Side-chain swaps in an antibody Fv against inosine-5'-monophosphate dehydrogenase

The target is inosine-5'-monophosphate dehydrogenase, represented by this sequence: MARRIADVMTRRVVYLPADTPLDEAAQAMRDQGIGDVVVTQGPAVSGIVTDRDIVVRAVAEGLAPAKTTLGAIATRELIMIEESATVEEAVQAMRSRAVRRLVVCDAERNAVGLLSLSDIALLPLPSAA

The starting Fv, numbered sequentially along each chain, is: VH: QVQLVQSGAEVKKPGSSVKVSCKASGGKFRYYIFNWVRQAPGQGLEWMGGIDPYDGTANYAQKFQGRVTITADKSTSTAYMELSSLRSEDTAVYYCARSPLLLNDFGSLLDVWGQGTTVTVSS VL: QSVLTQPPSASGTPGQRVTISCSGSSSNIGRSLVNWYQQLPGTAPKLLIYDDNKRPSGVPDRFSGSKSGTSASLAISGLQSEDEADYYCAAWDSSLSALVFGGGIKLTVL

A model of the two together, with the target as the first chain:
């Protein structure tokens, strides 16, 4: 079954500016119940940061969260995929680029969602007929 | 706790203006869109517009374009809505409500609401 | 007229299940996530369901949301007297560039 990533992706995409301090970003993640944010610089998407990234890239390195920004720790190589692509194409893109998340875009290349390996892992297996 | 506290009730004459305030506490003001939604007596909810306090960008429902001005003051964590050329049909409860910053729309998830401000327009 | 259509009222008895509907179009519910708000008499609205089917912290699991095509539903199981309220669906409308609401549905618990 060739499911489209538009059917399984996380559609509500929260962003924060790149100059946002990590302690404020963490508070926003807590208050919104989310584990990642898209990072922007002006009108442009410039990266992505997860709550794990804050732990691994800032806390584990002894960086002060109030003095470190999202821009300083963001994953900047954004791998994009169109919402019309199949789940199989998304898995191949994640595998070939060694990433756990993709930014989903529309035909105009606007970010419309995020797709993670955990979004895919919840899909039911087809029945043997 | 995140809280939105609005200014008190207003009684206005037709043709005048009203400015309602919405003070946010317990959260980071500049990381949310602040929306204004009104409810006429016995009627449903109607979105008027909203503002991003980070850069001051405001968006308005077409019905109110030209009569409503939404502003924000980051230093006091306060959003404002001013409605001009008031008519009797503008009598309503006016709510502020906040939303996360969302890439696909302008402030559509109203997760915290103010208590409401009653505006009465009568001669 | 509301952009999203809801029946004006619904009723149920304590302990029963009630389903509240919301009908829209391809420019709103068909493309955007649906949120639901509860408004108790004399109070401000409160977020009840977000992103079609998710509950905020503090909302009991007897409230659930669903969406099919351009229609959304709110279900309340184990109906209680405190559920007597007005219920609004809401979604972003891409053609209007606006947040749109249903007209509201008054739920009476008999």
């Amino acid at each position: 079954m060739a499911r489209r990533i538009a059917d399984v992706m996380t559609r509500r995409v929260v962003y924060l500016p790149a100059d946002t301090p990590l302690d404020e970003a963490a508070q926003a993640m807590r208050d919104q119940g989310i584990g990642d944010v898209v990072v922007t610089q002006g009108p442009a998407v410039s990266g992505i940061v997860t709550d794990r990234d804050i732990v691994v890239r800032a806390v584990a390195e002894g960086l002060a969260p109030a003095k470190t920004t999202l821009g300083a720790i963001a994953t900047r190589e954004l791998i994009m995929i169109e919402e019309s692509a199949t789940v199989e194409e998304a898995v191949q893109a994640m595998r070939s680029r060694a990433v756990r998340r993709l930014v989903v875009c529309d035909a105009e290349r606007n970010a419309v969602g995020l797709l993670s390996l955990s979004d895919i892992a919840l899909l039911p297996l087809p029945s043997a007929a | 706790q995140v809280q939105l506290v609005q200014s008190g009730a207003e009684v206005k004459k037709p043709g005048s203006s009203v400015k309602v305030s919405c003070k946010a506490s317990g959260g980071k003001f500049r990381y949310y869109i602040f929306n204004w939604v009104r409810q006429a007596p016995g009627q449903g909810l109607e979105w008027m517009g909203g503002i991003d306090p980070y850069d001051g960008t405001a968006n308005y429902a077409q019905k109110f374009q030209g009569r409503v001005t939404i502003t924000a003051d980051k230093s006091t964590s306060t959003a404002y809505m001013e409605l001009s050329s008031l008519r009797s049909e503008d009598t309503a409860v006016y709510y502020c409500a906040r939303s996360p910053l969302l890439l696909n729309d302008f402030g559509s998830l109203l997760d915290v609401w103010g208590q409401g401000t009653t505006v009465t327009v009568s001669s | 007229q509301s952009v999203l259509t809801q029946p004006p009222s619904a009723s149920g008895t304590p302990g029963q299940r009630v389903t509240i509907s919301c009908s829209g179009s391809s420019s709103n519910i068909g493309r955007s996530l649906v949120n639901w708000y509860q408004q108790l008499p004399g109070t401000a609205p409160k977020l009840l369901i977000y992103d079609d089917n998710k509950r905020p912290s503090g909302v009991p699991d007897r409230f659930s949301g669903s969406k099919s095509g351009t229609s959304a539903s709110l279900a309340i199981s184990g109906l209680q007297s405190e559920d007597e309220a007005d219920y609004y669906c809401a979604a972003w409308d891409s053609s209007l560039s606006a947040l749109v609401f249903g007209g509201g549905i008054k739920l009476t618990v008999l």

Every structure and binding outcome here is a computational prediction, not a measured result.

Given VH R98Y + L102N, the model expects binding that is greatly diminished. Both positions are in CDR-H3, where Leu102 lies against target Arg12 and Arg98 has no lasting contact with the target. The variant cannot be placed reliably, so its contacts are unknown. Losing the leucine's nonpolar surface may matter, as may disturbing the base of the loop.

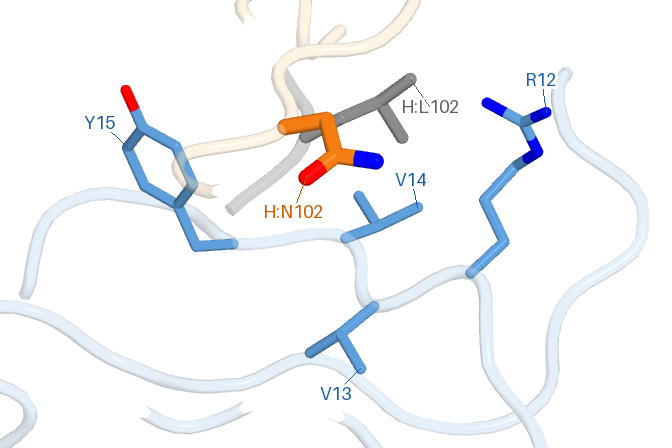
VH L102N overlaid on the earlier design's pose, with the old side chain gray, the new one orange and target Arg12, Val13, Val14 and Tyr15 blue. Only one of the repeated predictions is pictured each time, with dashes for its possible hydrogen bonds; the text follows the consensus of the predictions, so the two can differ.

Following VH L101N + S108T, the modelled complex shows severely impaired binding. In the parent sequence, VH Leu101 rests against target Tyr15, on a strand, and their backbones share a hydrogen bond, while VH Ser108 has no steady partner. No dependable pose emerges. Asparagine could in principle keep the backbone bond, but is probably a poor replacement against the aromatic ring.

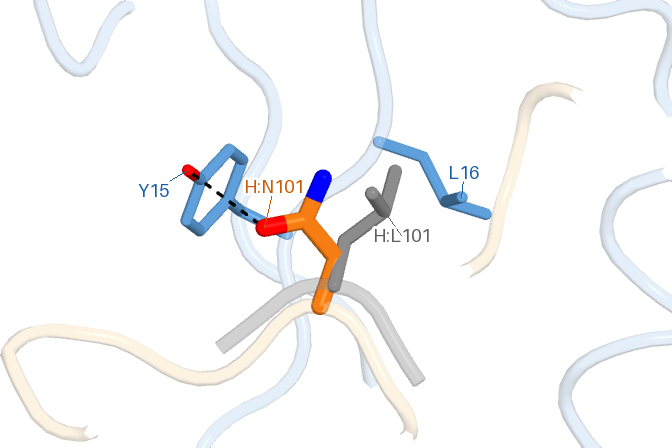
VH L101N beside target Tyr15 and Leu16.

Were the binder to take on VH R30N + L101I, the predicted result would be a large loss of binding. Asparagine cannot make the salt bridge that Arg30, in CDR-H1, forms with target Glu24. Isoleucine keeps VH 101 hydrophobic, but branches close to the backbone that pairs with target Tyr15. With no trustworthy pose, either swap could be responsible.

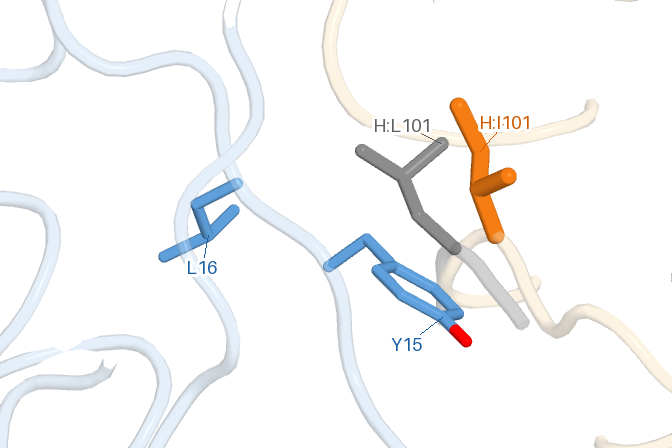
VH L101I beside target Tyr15 and Leu16.

The VH L101G + L102F variant is predicted to bind far less tightly than the parent sequence. Glycine removes the side chain that covers target Tyr15 and tends to loosen a loop, while phenylalanine puts a bulkier group where leucine meets target Arg12. The model again settles on no clear arrangement, so these explanations remain inferences.

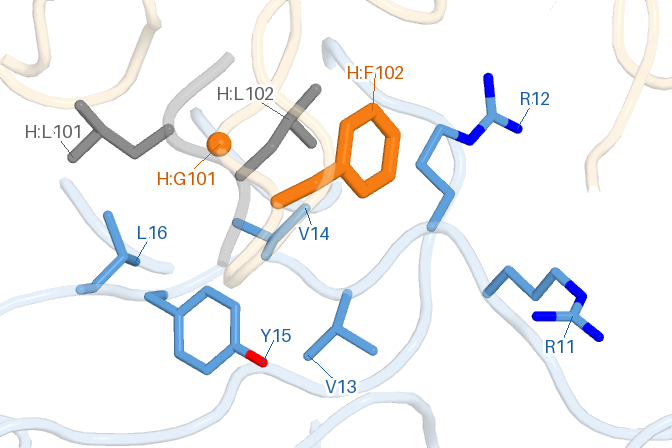
VH L101G + L102F with the target stretch from Arg11 to Leu16.

When introduced into this binder, VH L102Y + S108D sharply impairs computed binding. Tyrosine may be too large for the leucine's place against target Arg12, and aspartate adds a charge at a CDR-H3 position with no regular target contact. The pose is too uncertain to separate these possibilities, and the starting design remains the parent sequence.

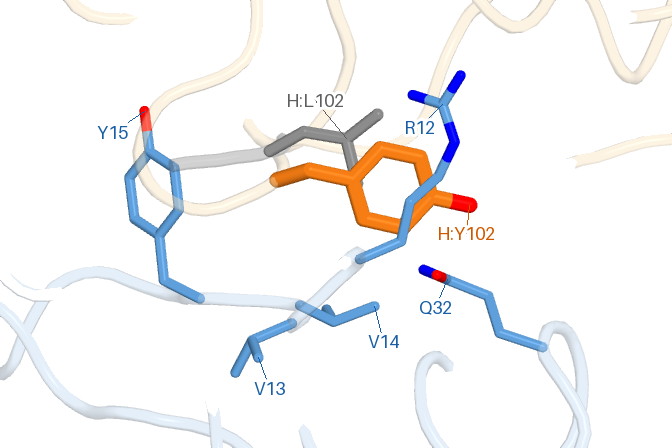
VH L102Y among target Arg12, Val13, Val14, Tyr15 and Gln32.

Given VH K28T + L109E, the model expects improved binding. In CDR-H1, Lys28 gives up its salt bridge to target Glu24, and threonine only grazes Glu24 and Gln27 on that helix. In CDR-H3, Glu109 turns simple packing against target Arg12 into a salt bridge. VL Tyr50 now leans on that arginine, while VL Asp51 loses its bridge to it and VH Pro100 eases away from target Gln32. The new charge pair is a plausible source of the gain, though neither swap is tested alone. Both are carried forward.

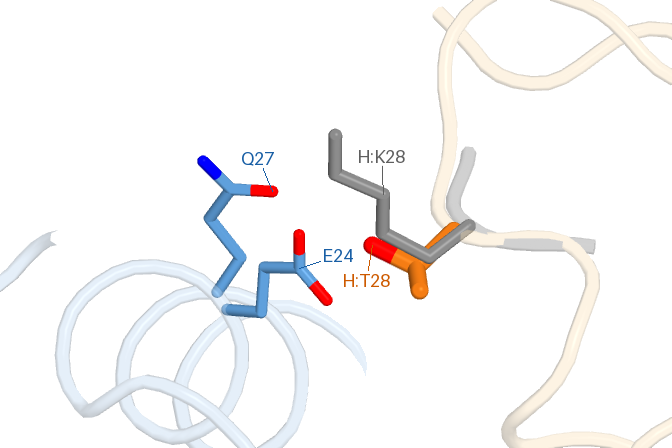
VH K28T beside target Glu24 and Gln27.

Following VH T28K + L103D, the complex shows much weaker predicted binding. In the parent sequence, VH Leu103 makes a backbone hydrogen bond with target Val13 and nestles among Val13, Tyr15, Val38 and Val45. The variant has no reliable pose, but burying a carboxylate in that hydrophobic patch should be costly. It is the likelier culprit, since lysine at VH 28 is compatible with the starting complex.

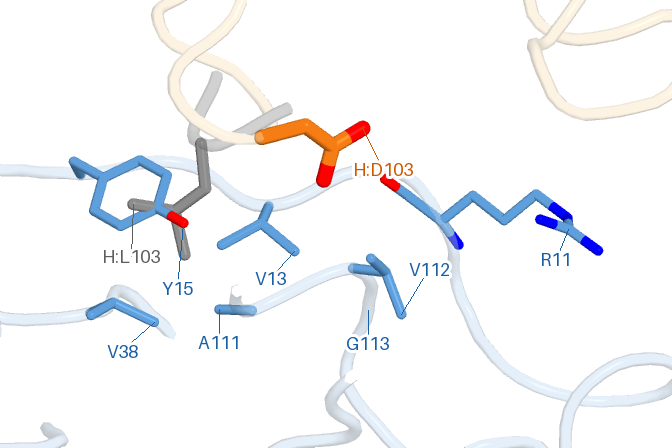
VH L103D with target Val13, Tyr15, Val38 and nearby residues.

Were the binder to take on VH N104G + E109D, the expected result would be weaker binding. VH Asn104 lies against target Val112 and hydrogen bonds to its backbone, whereas glycine offers only a backbone bond to Ala111. VH Asp109 keeps the salt bridge to target Arg12, and VL Asp51 regains its own. Since charge pairing survives, the missing side chain at VH 104 may be the larger cost.

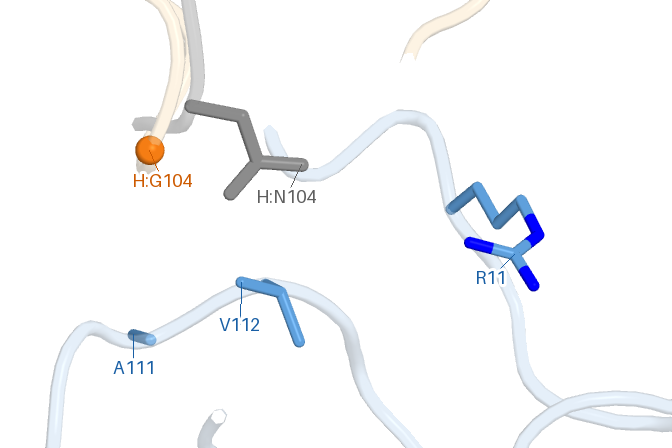
VH N104G near target Arg11, Ala111 and Val112.

The VH D52I + N104R variant is predicted to bind far more tightly than the parent sequence. VH Arg104 still rests on target Val112 and now forms a salt bridge with Glu83, a reach that suits its long, positively charged side chain. Position 52, in CDR-H2, only brushes target Tyr15 before and after, although removing its charge could also help. The gain comes even as VH Arg30 and Tyr31 lose their hold on target Glu24 and VL Lys67 approaches the similarly charged target Arg11. Both swaps join the parent sequence.

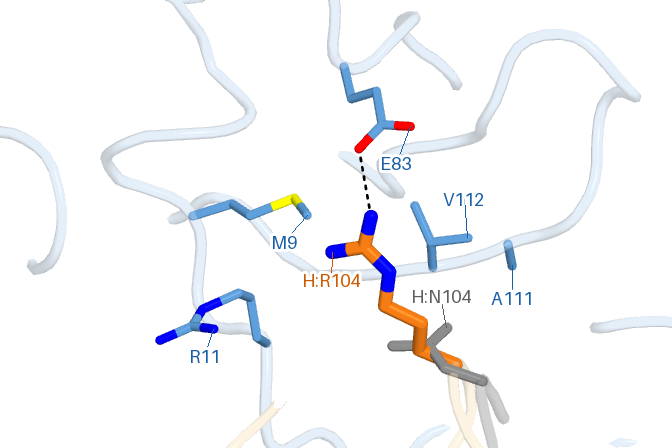
VH N104R with target Met9, Arg11, Glu83, Ala111 and Val112.

When introduced into this binder, VH L101Y + VL D51I greatly impairs modelled binding. Tyrosine keeps both the backbone bond and the packing with target Tyr15, and isoleucine, in CDR-L2, touches target Arg12 as the aspartate does. The contacts do not explain the loss.

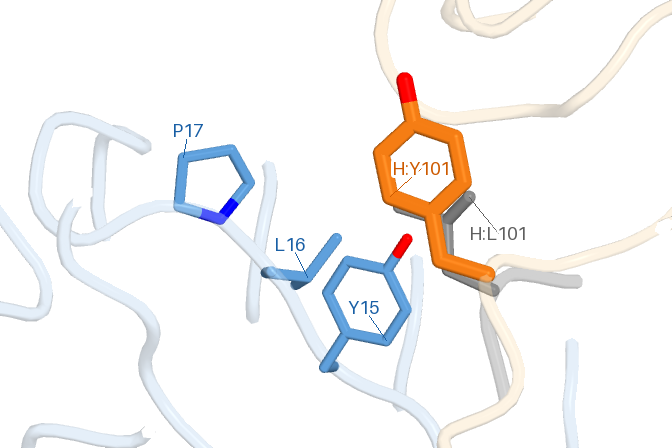
VH L101Y beside target Tyr15, Leu16 and Pro17.

Given VH Y54F + VL D51N, the model expects essentially unaltered binding. The CDR-H2 ring stays against target Pro17 and Asp19 but loses its hydrogen bond to Asp19, and VL Asn51 still meets target Arg12. Elsewhere, VH Asp111 gains a hydrogen bond to target Gln32 and VH Arg104 loses its bridge to target Glu83. The hydroxyl and the VL charge thus look dispensable here, and the Glu83 bridge may not be the whole reason for the earlier gain. Neither swap is kept.

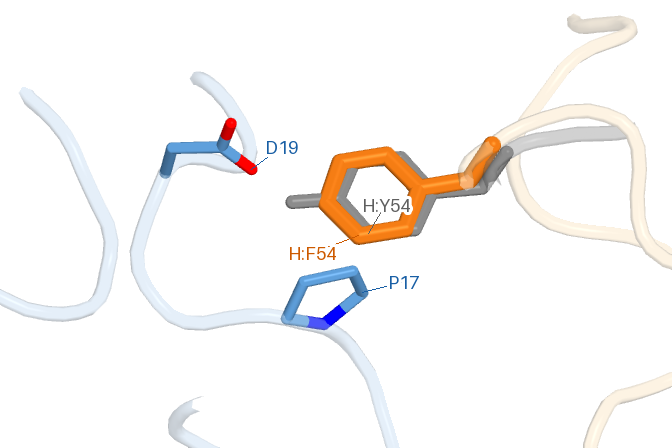
VH Y54F beside target Pro17 and Asp19.

Following VH P100E + VL D51E, the computed complex shows strongly impaired binding. VH Pro100 only skims the target, whereas glutamate there bridges to target Arg12 and hydrogen bonds to Gln32. VL Glu51 also bridges to Arg12, and VL Tyr50 loses its packing there. Proline may be holding CDR-H3 in shape, or crowding carboxylates around one arginine may cost more than the new bonds repay.

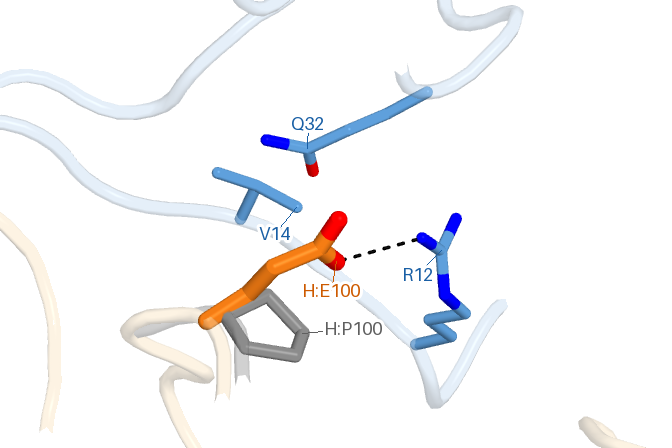
VH P100E among target Arg12, Val14 and Gln32.

Were the binder to take on VH T28Q + R98N, the result would be a predicted drop in binding. Glutamine reaches further than threonine, lying against target Glu24 and hydrogen bonding to Gln27. Neither residue at VH 98 engages the target steadily, so the contacts give no reason for the decline. Arg98 may instead support CDR-H3 from within the antibody.

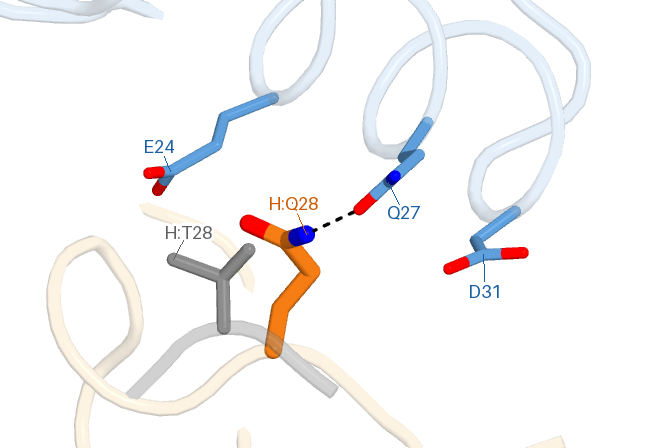
VH T28Q near target Glu24, Gln27 and Asp31.

The VH T28Y + VL D52Y variant is expected to bind about as tightly as the parent sequence. VH Tyr28 lies across target Glu24 and Gln27 and hydrogen bonds to the latter, while VL 52 has no persistent target contact with either side chain. Extra contact with this helix appears to buy little, and the parent sequence stays as it is.

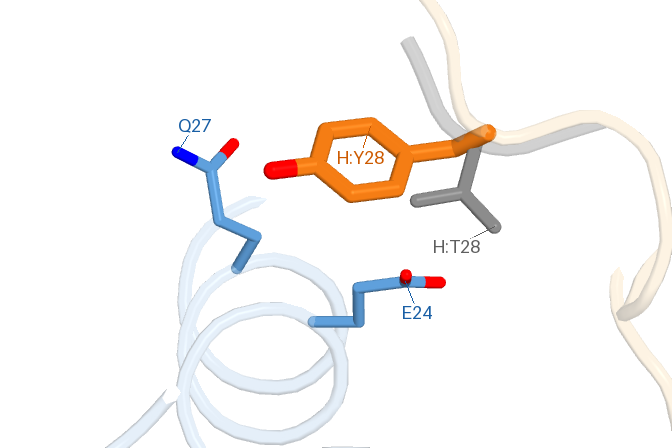
VH T28Y beside target Glu24 and Gln27.

When introduced into this binder, VH R104T + E109L impairs predicted binding. Threonine still touches target Val112 and leucine still touches target Arg12, but their predecessors' salt bridges to Glu83 and Arg12 are gone. VH Leu102 also leaves target Val14, and VL Tyr50 leaves Arg12. A restored bridge from VL Asp51 to Arg12 apparently does not compensate, which supports the charged CDR-H3 residues as a pair without ranking them.

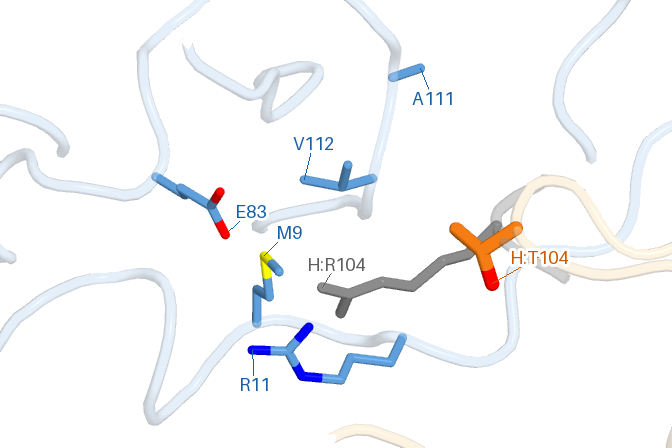
VH R104T with target Met9, Arg11, Glu83, Ala111 and Val112.

Given VH Y32F + L102N, the model expects binding that is much diminished. Phenylalanine, in CDR-H1, replaces a hydrogen bond to target Gln32 with simple packing. Asparagine gives up the leucine's seat on target Arg12 and Val14 and makes only glancing contact with Val13 and Tyr15, and VL Tyr50 comes off Arg12. New CDR-H1 contacts with target Glu24 and Gln27 do not rescue the variant. The leucine seems the more serious loss, though the hydroxyl may contribute.

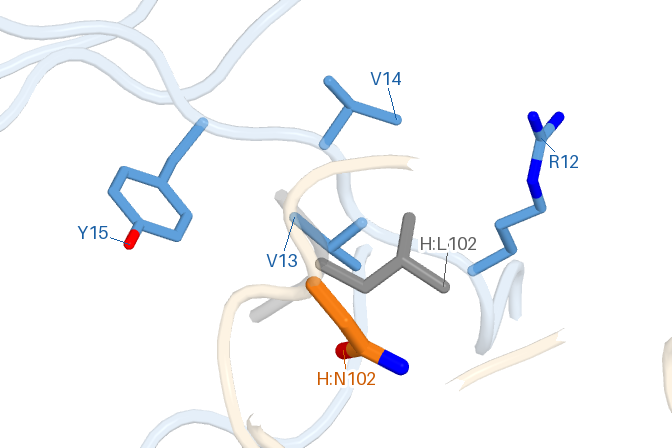
VH L102N beside target Arg12, Val13, Val14 and Tyr15.

Following VH T28L + L102D, the modelled complex shows far poorer binding. VH Leu28 gains packing along target Glu24, Gln27 and Ala28, while VH Asp102 trades packing on target Arg12 and Val14 for a hydrogen bond to the Val13 backbone. VH Leu103 also loses target Ala111, VH Arg104 its bridge to Glu83, and VL Tyr50 its contact with Arg12, although VL Asp51 bridges to that arginine again. This suggests that Leu102 helps seat the whole loop.

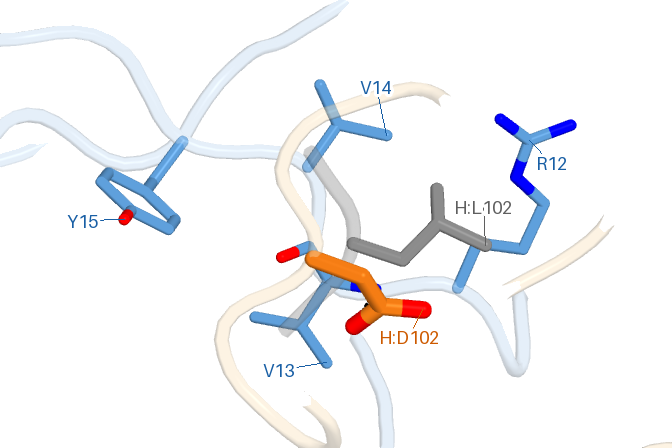
VH L102D beside target Arg12, Val13, Val14 and Tyr15.

The best design overall carries VH K28T + D52I + N104R + L109E. Its interface is modelled with confidence, and it is predicted to bind far better than the start. Its sequence is: VH: QVQLVQSGAEVKKPGSSVKVSCKASGGTFRYYIFNWVRQAPGQGLEWMGGIIPYDGTANYAQKFQGRVTITADKSTSTAYMELSSLRSEDTAVYYCARSPLLLRDFGSELDVWGQGTTVTVSS VL: QSVLTQPPSASGTPGQRVTISCSGSSSNIGRSLVNWYQQLPGTAPKLLIYDDNKRPSGVPDRFSGSKSGTSASLAISGLQSEDEADYYCAAWDSSLSALVFGGGIKLTVL

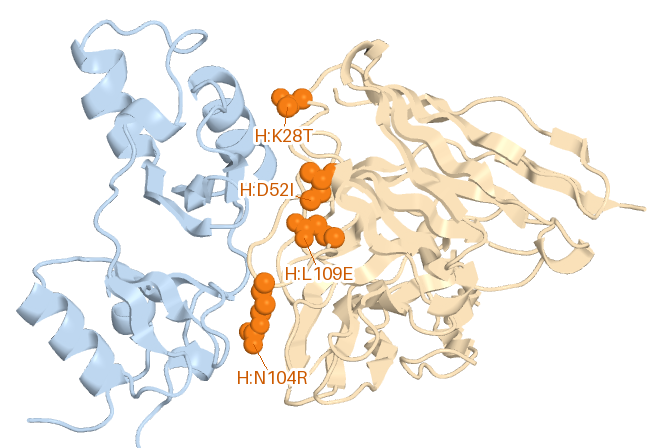
The whole final complex, with the target pale blue, the binder pale orange and the side chains that differ from the start as orange spheres.

The predictions favor a binder whose CDR-H3 pairs backbone to backbone with target Val13 and Tyr15 and carries leucines at VH 101, 102 and 103. These cover target Tyr15, the Arg12 and Val14 side chains, and the hydrophobic patch around Val13 and Val38, respectively. Complementary charges are favored nearby, with arginine at VH 104 lying over target Val112 toward Glu83 and glutamate at VH 109 facing Arg12. These arrive alongside VH Ile52 and Thr28, so the credit is shared. Around this core, VH Tyr31 and an aromatic ring at VH 54 cover the region of target Pro17, VH Tyr32 bonds to target Gln32, and VL Leu33, Tyr50 and Asp51 surround target Arg12.

The predictions argue against replacing any of the three leucines: every variant that does so, whether with a polar, aromatic, smaller or differently branched residue, fares far worse, though always with a second swap present. They also favor keeping VH Arg98 and Pro100, despite their scant target contact, and avoiding further acidic groups around target Arg12. Added contacts from VH 28 to the target's Glu24 helix bring no predicted gain in the combinations tried.